The binder covered a patch of strands and adjoining loops on a cupin type-2 domain-containing protein from Anaerolineae. This surface was rich in glutamate and aspartate, interspersed with arginine and with nonpolar side chains such as methionine, proline and tryptophan. The binder was an antibody Fv. All complexes described here were models, and every binding outcome was a prediction drawn from them rather than a measurement.

Target sequence: MKESEVMIKTETVRVRIMSLEPRETADWHYHTEVTDDIFCLTGTIMVRMKEPDEAVELTPGKRCRIKPRRTHQLENPDEETATYLLIQGVGKYDFNVAGI

Starting Fv: VH: EVQLQESGPSLVKPSQTLSLTCSVTGDSVSSRHWSWIRKFPGNKLEYMGYITRKENTYYHPSLKSRISITRDTSKNQHYLQLSSVTTEDTATYYCANGRGVYWGEGTLVTVSA VL: DIVLTQSPATLSVTPGDSVSLSCRASQSVVLAVHWYQQKSHESPRLLIKYAYFLASGIPSRFSGSGSGTDFTLSINSVETEDFGMYFCQQRDSQHQTFGGGTKLEIK

Predicted starting complex, target first:
Amino acid sequence: MKESEVMIKTETVRVRIMSLEPRETADWHYHTEVTDDIFCLTGTIMVRMKEPDEAVELTPGKRCRIKPRRTHQLENPDEETATYLLIQGVGKYDFNVAGI
Amino acid sequence: EVQLQESGPSLVKPSQTLSLTCSVTGDSVSSRHWSWIRKFPGNKLEYMGYITRKENTYYHPSLKSRISITRDTSKNQHYLQLSSVTTEDTATYYCANGRGVYWGEGTLVTVSA
Amino acid sequence: DIVLTQSPATLSVTPGDSVSLSCRASQSVVLAVHWYQQKSHESPRLLIKYAYFLASGIPSRFSGSGSGTDFTLSINSVETEDFGMYFCQQRDSQHQTFGGGTKLEIK
């Protein structure tokens, strides 16, 4: 996944526009403090989460909220670039790859 | 509309290399991920591997030493090569996009002496 | 490899019946199960993505369910064009695998 625009970046809040290339699968990961709010802008995004297992399909205008410490993965299942608004906060940002 | 068509030999001798072509119409071969899948006698499907838009490849571990997936943007085609074939490689071979939405018609390849 | 076990191997029904096809994974696949239909002399056709989500152009009589290792494809009121093979596929690992299939045939 690729950061295409940083709208806000503070010590405790990040607001970014992100993209996923066609068929791109991001790493399984979690954040210890921030909540992720994911808003699909273009294309399609699959969000898979663990404990409990959950899958959410985001089309433009749909959103998903992921609490701290919930392991998740984003994937673009389609053949077009997908873009999304990512709001992360409030808290210190980290990125913890899961399954290592 | 995206359309895929497999072509290549219908009969290959043991120890030879099987070479198949997937011709793509309705889109650029460079705009998608492309997969090869085969169906054995008895209806068992095997996912063989894929090539990404950036030409990275992923292969089934059991095939990794014998398989190559490539593409040619000028011909709008992608290719499967499977070396050192045996009669156990007899199957119907399909090309598909990475999502599995578009499939070729399939081509039967028989490996026989 | 993640093994997918489909049951029953064959299911004989009359048009209008409602049916369920089972796919069991040898380990959790976090809902990364797709379902395909394959009729005689045709290519596979994607029906269901990620256990639940209907693929584009697929009739609403098809639906998917499941969690953990147990997944189900349901067909509400089988139509004559629905007879054929049904395969599940897991896409949770890099080397994806298919189930052995269920044949849906006319009684």

Residues were numbered sequentially along each chain, not by an antibody numbering scheme. At the start, the heavy chain lay against the target loops carrying Glu21 to Arg23 and Pro77 to Glu79, while the light chain covered the strands around target Met46, Arg48 and Glu57. In each round, a script introduced mutations into the incumbent, the best design up to that point, and the variant was compared with it.

Round 1 introduced light-chain R91Q in CDR-L3, where the arginine sat close to target Arg23. The mutation was expected to help binding and was carried forward. Light-chain Gln91 made only marginal contact with Arg23, so the benefit probably came from removing the repulsion between two positive charges. A neutral side chain could evidently improve this position while adding little contact of its own.

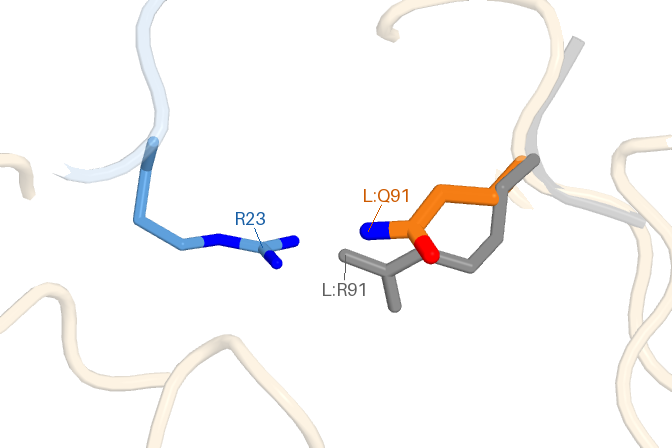
Light-chain R91Q beside target Arg23, with the old side chain in gray, the new one in orange and the target in blue. Throughout, dashed lines are the polar contacts of just the one model drawn; only those that persist from model to model count as bonds in the text.

Round 2 combined heavy-chain R99P with light-chain L31M and V33L. Heavy-chain Arg99, in CDR-H3, had packed against target Arg23, Pro77 and Asp78 and formed a salt bridge with Asp78. In CDR-L1, light-chain Leu31 had rested on target Asp53, Glu54 and Ala55, whereas light-chain Val33 had no stable contact. Together the mutations were expected to help, and this variant became the incumbent. Light-chain Met31 kept the same partners, and light-chain Leu33 remained out of contact. Heavy-chain Pro99 gave up the salt bridge and lay against target Arg23 and Glu79. Glu79 also gained a salt bridge from heavy-chain Arg32, along with a hydrogen bond and packing from heavy-chain Asn97. The compact, rigid proline may have settled CDR-H3 around this glutamate, although its contribution was not isolated.

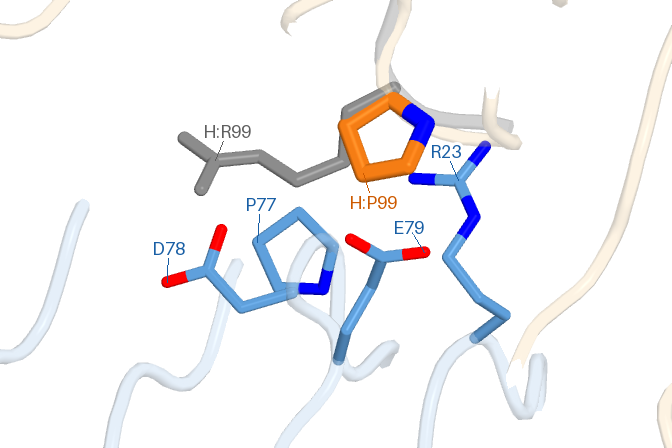
Heavy-chain R99P with target Arg23, Pro77, Asp78 and Glu79.

In round 3, heavy-chain H33Q was paired with light-chain F53Y. The CDR-H1 histidine had leaned on target Arg23, and the CDR-L2 phenylalanine had covered target Met46, Ala55, Val56 and Glu57. The pair was expected to help, and both mutations were retained. Heavy-chain Gln33 still packed against Arg23. Light-chain Tyr53 stayed on Met46 and Glu57 and added hydrogen bonds to the backbone of Ala55 and Glu57. Tyrosine offers both a ring for a nonpolar surface and a hydroxyl for exposed backbone, which made it a plausible, though unproven, source of the gain.

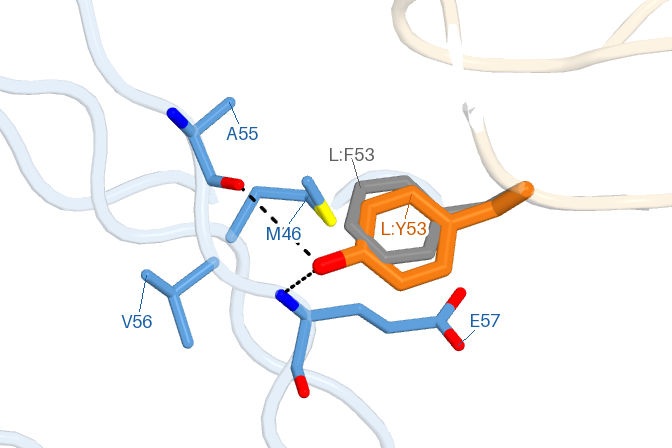
Light-chain F53Y with target Met46, Ala55, Val56 and Glu57.

Round 4 tested light-chain D92E, at a CDR-L3 aspartate that formed a salt bridge with target Arg48. This mutation was expected to hurt binding severely and was dropped. The variant could not be placed on the target with confidence, so no new contacts could be assigned. Because glutamate keeps the charge and adds only a methylene group, the result suggested that the pairing with Arg48 depended on side-chain length as well as charge.

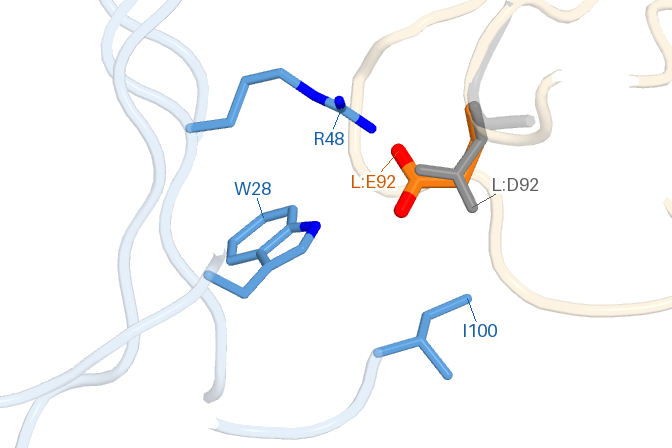
Light-chain D92E, overlaid on the earlier design's pose, with target Trp28, Arg48 and Ile100.

Heavy-chain R32H and light-chain V30R were made in round 5. Heavy-chain Arg32 had packed against target Glu79 and formed a salt bridge with it. Light-chain Val30 had nestled against target Trp28 and Lys50 while its backbone hydrogen-bonded to Arg48. The combination was expected to hurt greatly, and the incumbent stood. No reliable binding mode emerged. A mostly neutral histidine would be a poor partner for Glu79, and the new arginine would bring bulk and positive charge next to Lys50 and Arg48; either could have been responsible.

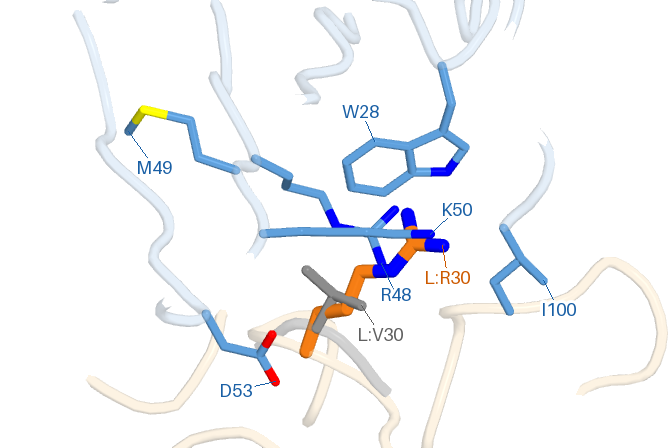
Light-chain V30R, superimposed on the earlier design's pose, with target residues including Trp28, Arg48 and Lys50.

Round 6 brought together heavy-chain G98A and light-chain V29I. Both original residues had hydrogen-bonded through their backbones, the glycine to target Arg23 and the valine to target Arg48. Small as they were, the changes were expected to hurt substantially and were discarded. Both hydrogen bonds survived, but heavy-chain Asn97 and Pro99 lost their contacts with target Glu79. An added methyl group between these two residues may have shifted CDR-H3, although the isoleucine could also have contributed.

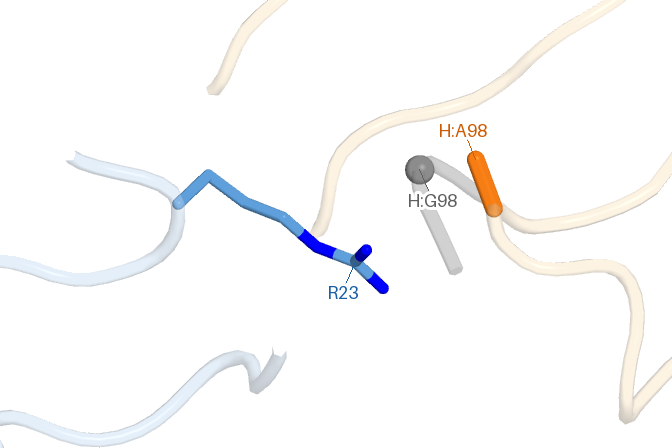
Heavy-chain G98A with target Arg23.

Round 7 introduced heavy-chain K54Y, G98V and P99I. The CDR-H2 lysine had no persistent contact, the glycine had its backbone bond to target Arg23, and the proline lay against target Arg23 and Glu79. The set was expected to hurt badly and was not kept. Heavy-chain Tyr54 only grazed target Glu21, and heavy-chain Val98 lost the bond to Arg23. Heavy-chain Ile99 still rested on Arg23, but neither it nor heavy-chain Asn97 packed against Glu79. Adjacent branched residues probably could not reproduce the loop shape allowed by glycine and proline.

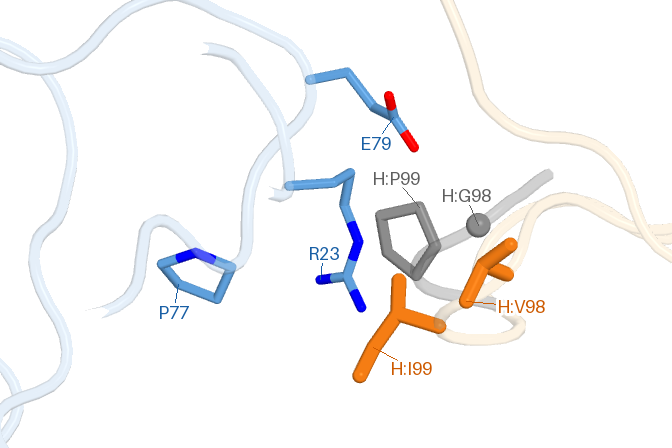
Heavy-chain P99I and G98V with target Arg23, Pro77 and Glu79.

In round 8, heavy-chain Q33D and P99H accompanied light-chain Y50M. The glutamine and proline had both touched target Arg23, and the proline also Glu79. Light-chain Tyr50, in CDR-L2, had packed against target Met46, Glu75 and Pro77 and hydrogen-bonded to Glu75. These mutations were expected to hurt severely, leaving the incumbent in place. The modeled complex was too uncertain to interpret. Methionine lacks both the ring and the hydroxyl of tyrosine, a likely cost that could not be separated from the heavy-chain changes.

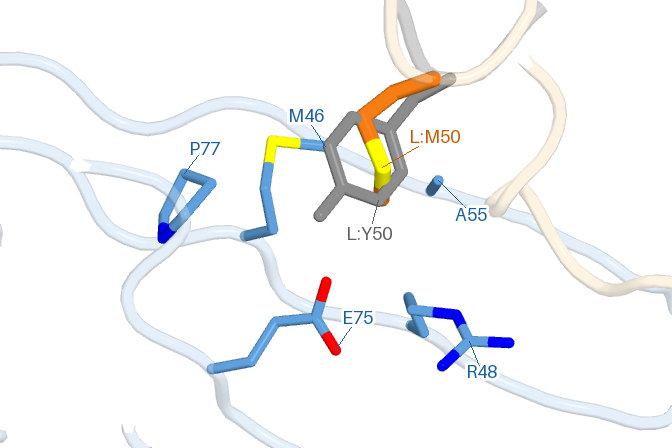
Light-chain Y50M, laid over the earlier design's pose, with target Met46, Arg48, Ala55, Glu75 and Pro77.

Round 9 comprised light-chain Y50H, Y53F and D92S. The tyrosines had shared target Met46, with the first hydrogen-bonded to Glu75 and the second to the backbone of Ala55 and Glu57, while the aspartate had paired with target Arg48. The changes were expected to hurt heavily and were rejected. Again, no dependable pose was found. Losing both tyrosine hydroxyls and the acidic charge at once probably left the light chain with too little polar anchoring.

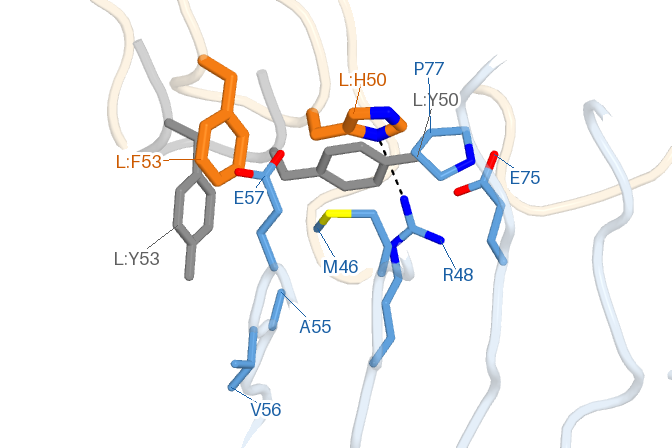
Light-chain Y50H and Y53F with target residues including Met46, Ala55, Glu57 and Glu75.

Round 10 applied heavy-chain Q33H and P99S and light-chain Y53I. The glutamine had contacted target Arg23, the proline Arg23 and Glu79, and the tyrosine Met46, Glu57 and the nearby backbone. This variant was expected to hurt binding and was set aside. Heavy-chain His33 remained on Arg23, but heavy-chain Ser99 merely brushed the target, and heavy-chain Asn97 let go of Glu79. Light-chain Ile53 preserved the packing without the hydrogen bonds. Light-chain Tyr52 gained packing and a hydrogen bond at the backbone of target Ala55, which apparently did not offset these losses.

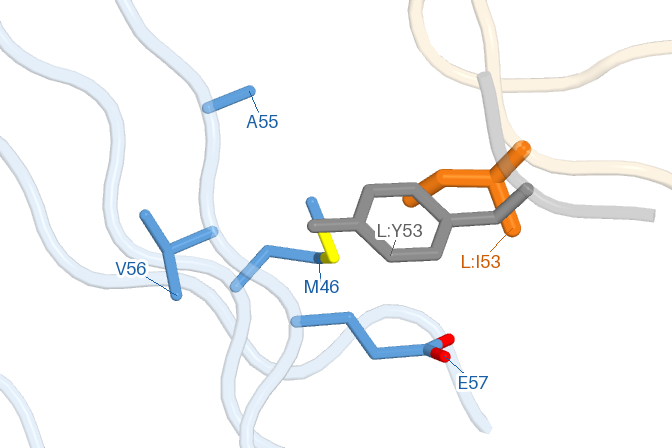
Light-chain Y53I with target Met46, Ala55, Val56 and Glu57.

Heavy-chain R32T and light-chain V29I made up round 11. The arginine had formed a salt bridge with target Glu79, and the valine backbone had bonded to target Arg48. The two were expected to hurt considerably, and neither was adopted. Light-chain Ile29 retained the backbone bond. Heavy-chain Thr32 packed against Glu79 and hydrogen-bonded to it, but heavy-chain Asp27 now lay near the same glutamate. Trading an attractive charge for a repulsive one was a reasonable explanation. However, V29I had also been present in round 6 and might have carried a cost that its contacts did not reveal.

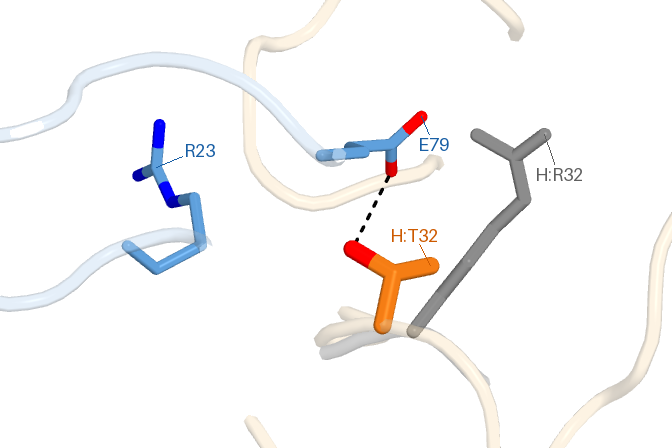
Heavy-chain R32T with target Arg23 and Glu79.

Round 12 joined heavy-chain R53I and K54R to light-chain V30T. Heavy-chain Arg53, in CDR-H2, had formed a salt bridge with target Glu21 and rested on Pro22, while the neighboring lysine had no steady partner. The valine had packed against target Trp28 and Lys50, with its backbone bonded to Arg48. The mutations were expected to hurt sharply, so the incumbent was unchanged. The binder's placement became uncertain. Isoleucine could not pair with Glu21, and threonine put a hydroxyl where a methyl group had been, perhaps weakening the contact with Trp28.

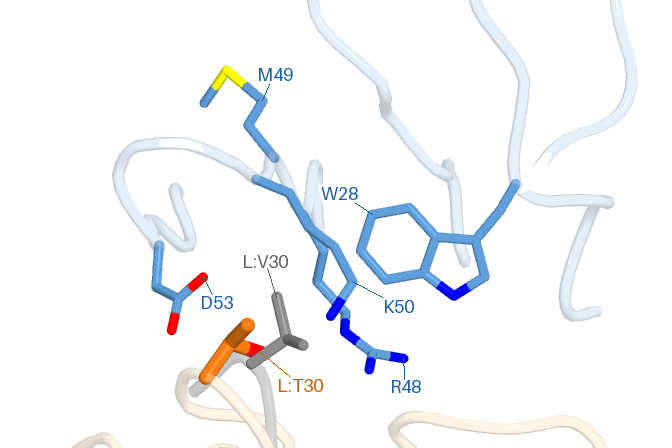
Light-chain V30T with target Trp28, Arg48, Met49, Lys50 and Asp53.

Round 13 examined heavy-chain Q33E and P99R, replacing the glutamine on target Arg23 and the proline on Arg23 and Glu79. The pair was expected to hurt and was not carried forward. Heavy-chain Glu33 nevertheless formed a salt bridge with Arg23, and heavy-chain Arg99 formed one with target Asp78 while packing against Pro77 and Asp78. Meanwhile, the arginine no longer made the proline's contacts, and heavy-chain Asn97 stopped packing against Glu79. As in round 2, a close fit around Glu79 seemed to count for more than added charge pairs.

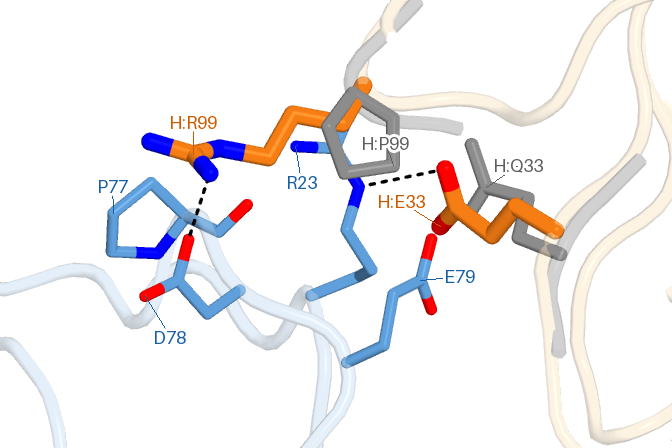
Heavy-chain P99R and Q33E with target Arg23, Pro77, Asp78 and Glu79.

In round 14, heavy-chain R53K and G98E were combined with light-chain Y50K. The arginine had engaged target Glu21 and Pro22, the glycine backbone Arg23, and the tyrosine Met46, Glu75 and Pro77. The combination was expected to hurt strongly and was discarded. It yielded no trustworthy pose. The lysines and the glutamate could in principle have paired with opposite charges on the target, but any such benefit was presumably outweighed by the loss of the aromatic ring, the guanidinium group or the glycine's flexibility.

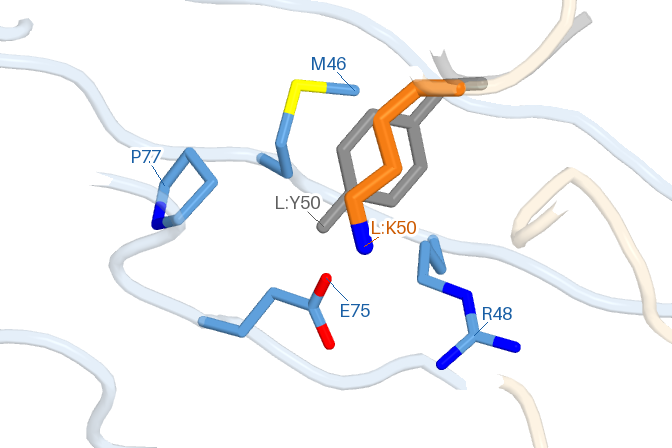
Light-chain Y50K, placed on the earlier design's pose, with target Met46, Arg48, Glu75 and Pro77.

Round 15 introduced heavy-chain N97F and P99G. The asparagine had packed against and hydrogen-bonded to target Glu79, and the proline had touched Arg23 and Glu79. These mutations were expected to hurt a great deal and were dropped. Heavy-chain Phe97 scarcely reached Glu79, heavy-chain Gly99 scarcely reached Arg23, and the salt bridge from heavy-chain Arg32 disappeared. With neither an amide donor nor the proline ring, the arrangement around Glu79 appeared to come apart.

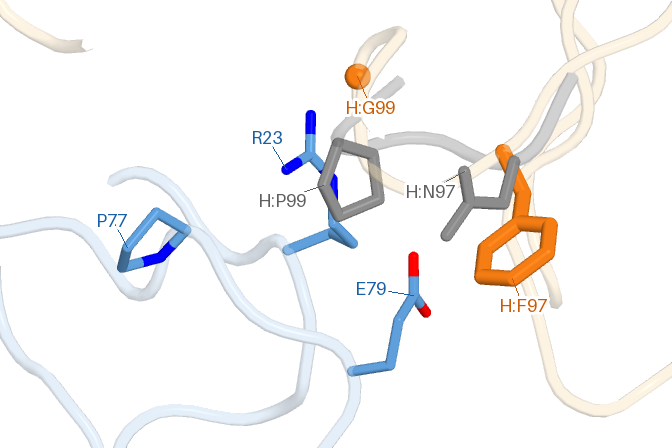
Heavy-chain P99G and N97F with target Arg23, Pro77 and Glu79.

Round 16 combined heavy-chain P99M with light-chain Y50S and Y53N. The proline had lain on target Arg23 and Glu79, and the tyrosines had covered Met46 while bonding to Glu75 and to the backbone of Ala55 and Glu57. The set was expected to hurt severely and was rejected. No binding mode could be assigned with confidence. Serine and asparagine can form hydrogen bonds, but they were probably too short to reach the same partners or cover Met46, and the loss of proline may have added to the cost.

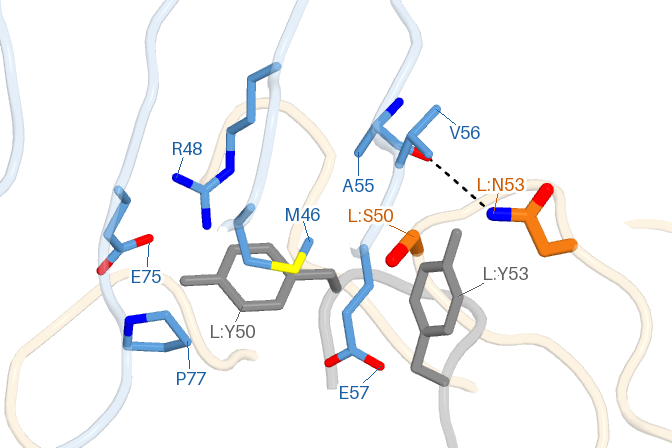
Light-chain Y50S and Y53N with target residues including Met46, Ala55, Glu57, Glu75 and Pro77.

The best design overall was the incumbent from round 3, carrying heavy-chain H33Q and R99P and light-chain L31M, V33L, F53Y and R91Q. It was predicted to bind far better than the starting Fv, and its interface was modeled with confidence.

Final Fv: VH: EVQLQESGPSLVKPSQTLSLTCSVTGDSVSSRQWSWIRKFPGNKLEYMGYITRKENTYYHPSLKSRISITRDTSKNQHYLQLSSVTTEDTATYYCANGPGVYWGEGTLVTVSA VL: DIVLTQSPATLSVTPGDSVSLSCRASQSVVMALHWYQQKSHESPRLLIKYAYYLASGIPSRFSGSGSGTDFTLSINSVETEDFGMYFCQQQDSQHQTFGGGTKLEIK

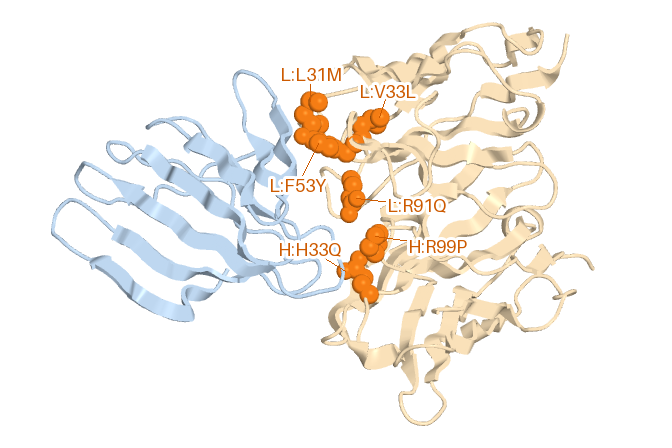
The final complex, with the target in pale blue, the binder in pale orange and the side chains that differ from the start as orange spheres.

On the heavy chain, the predictions favored a close fit around target Glu79 and Arg23. This came from a positive charge at heavy-chain Arg32, an amide at Asn97 and the Gly98–Pro99 pair in CDR-H3. Heavy-chain Gln33 rested on Arg23, and heavy-chain Arg53 supplied a positive partner for target Glu21.

On the light chain, they favored tyrosines at positions 50 and 53, with rings on target Met46 and hydrogen bonds to Glu75 and the strand backbone. Target Arg48 was best served by the short acidic side chain of light-chain Asp92 and the backbones of light-chain Val29 and Val30, the latter also providing a small nonpolar contact with target Trp28. Light-chain Met31 covered target Asp53 to Ala55. Light-chain Ser28 and Lys49 paired with target Asp53 and Glu57, respectively, but were never varied.

The clearest things to avoid, each tested alone, were arginine at light-chain position 91, beside target Arg23, and the longer glutamate at light-chain position 92. With less certainty, because the mutations came in groups, the predictions also disfavored adding a side chain at heavy-chain position 98, enlarging light-chain Val29, replacing either interface tyrosine, and gaining salt bridges at the expense of the fit around target Glu79.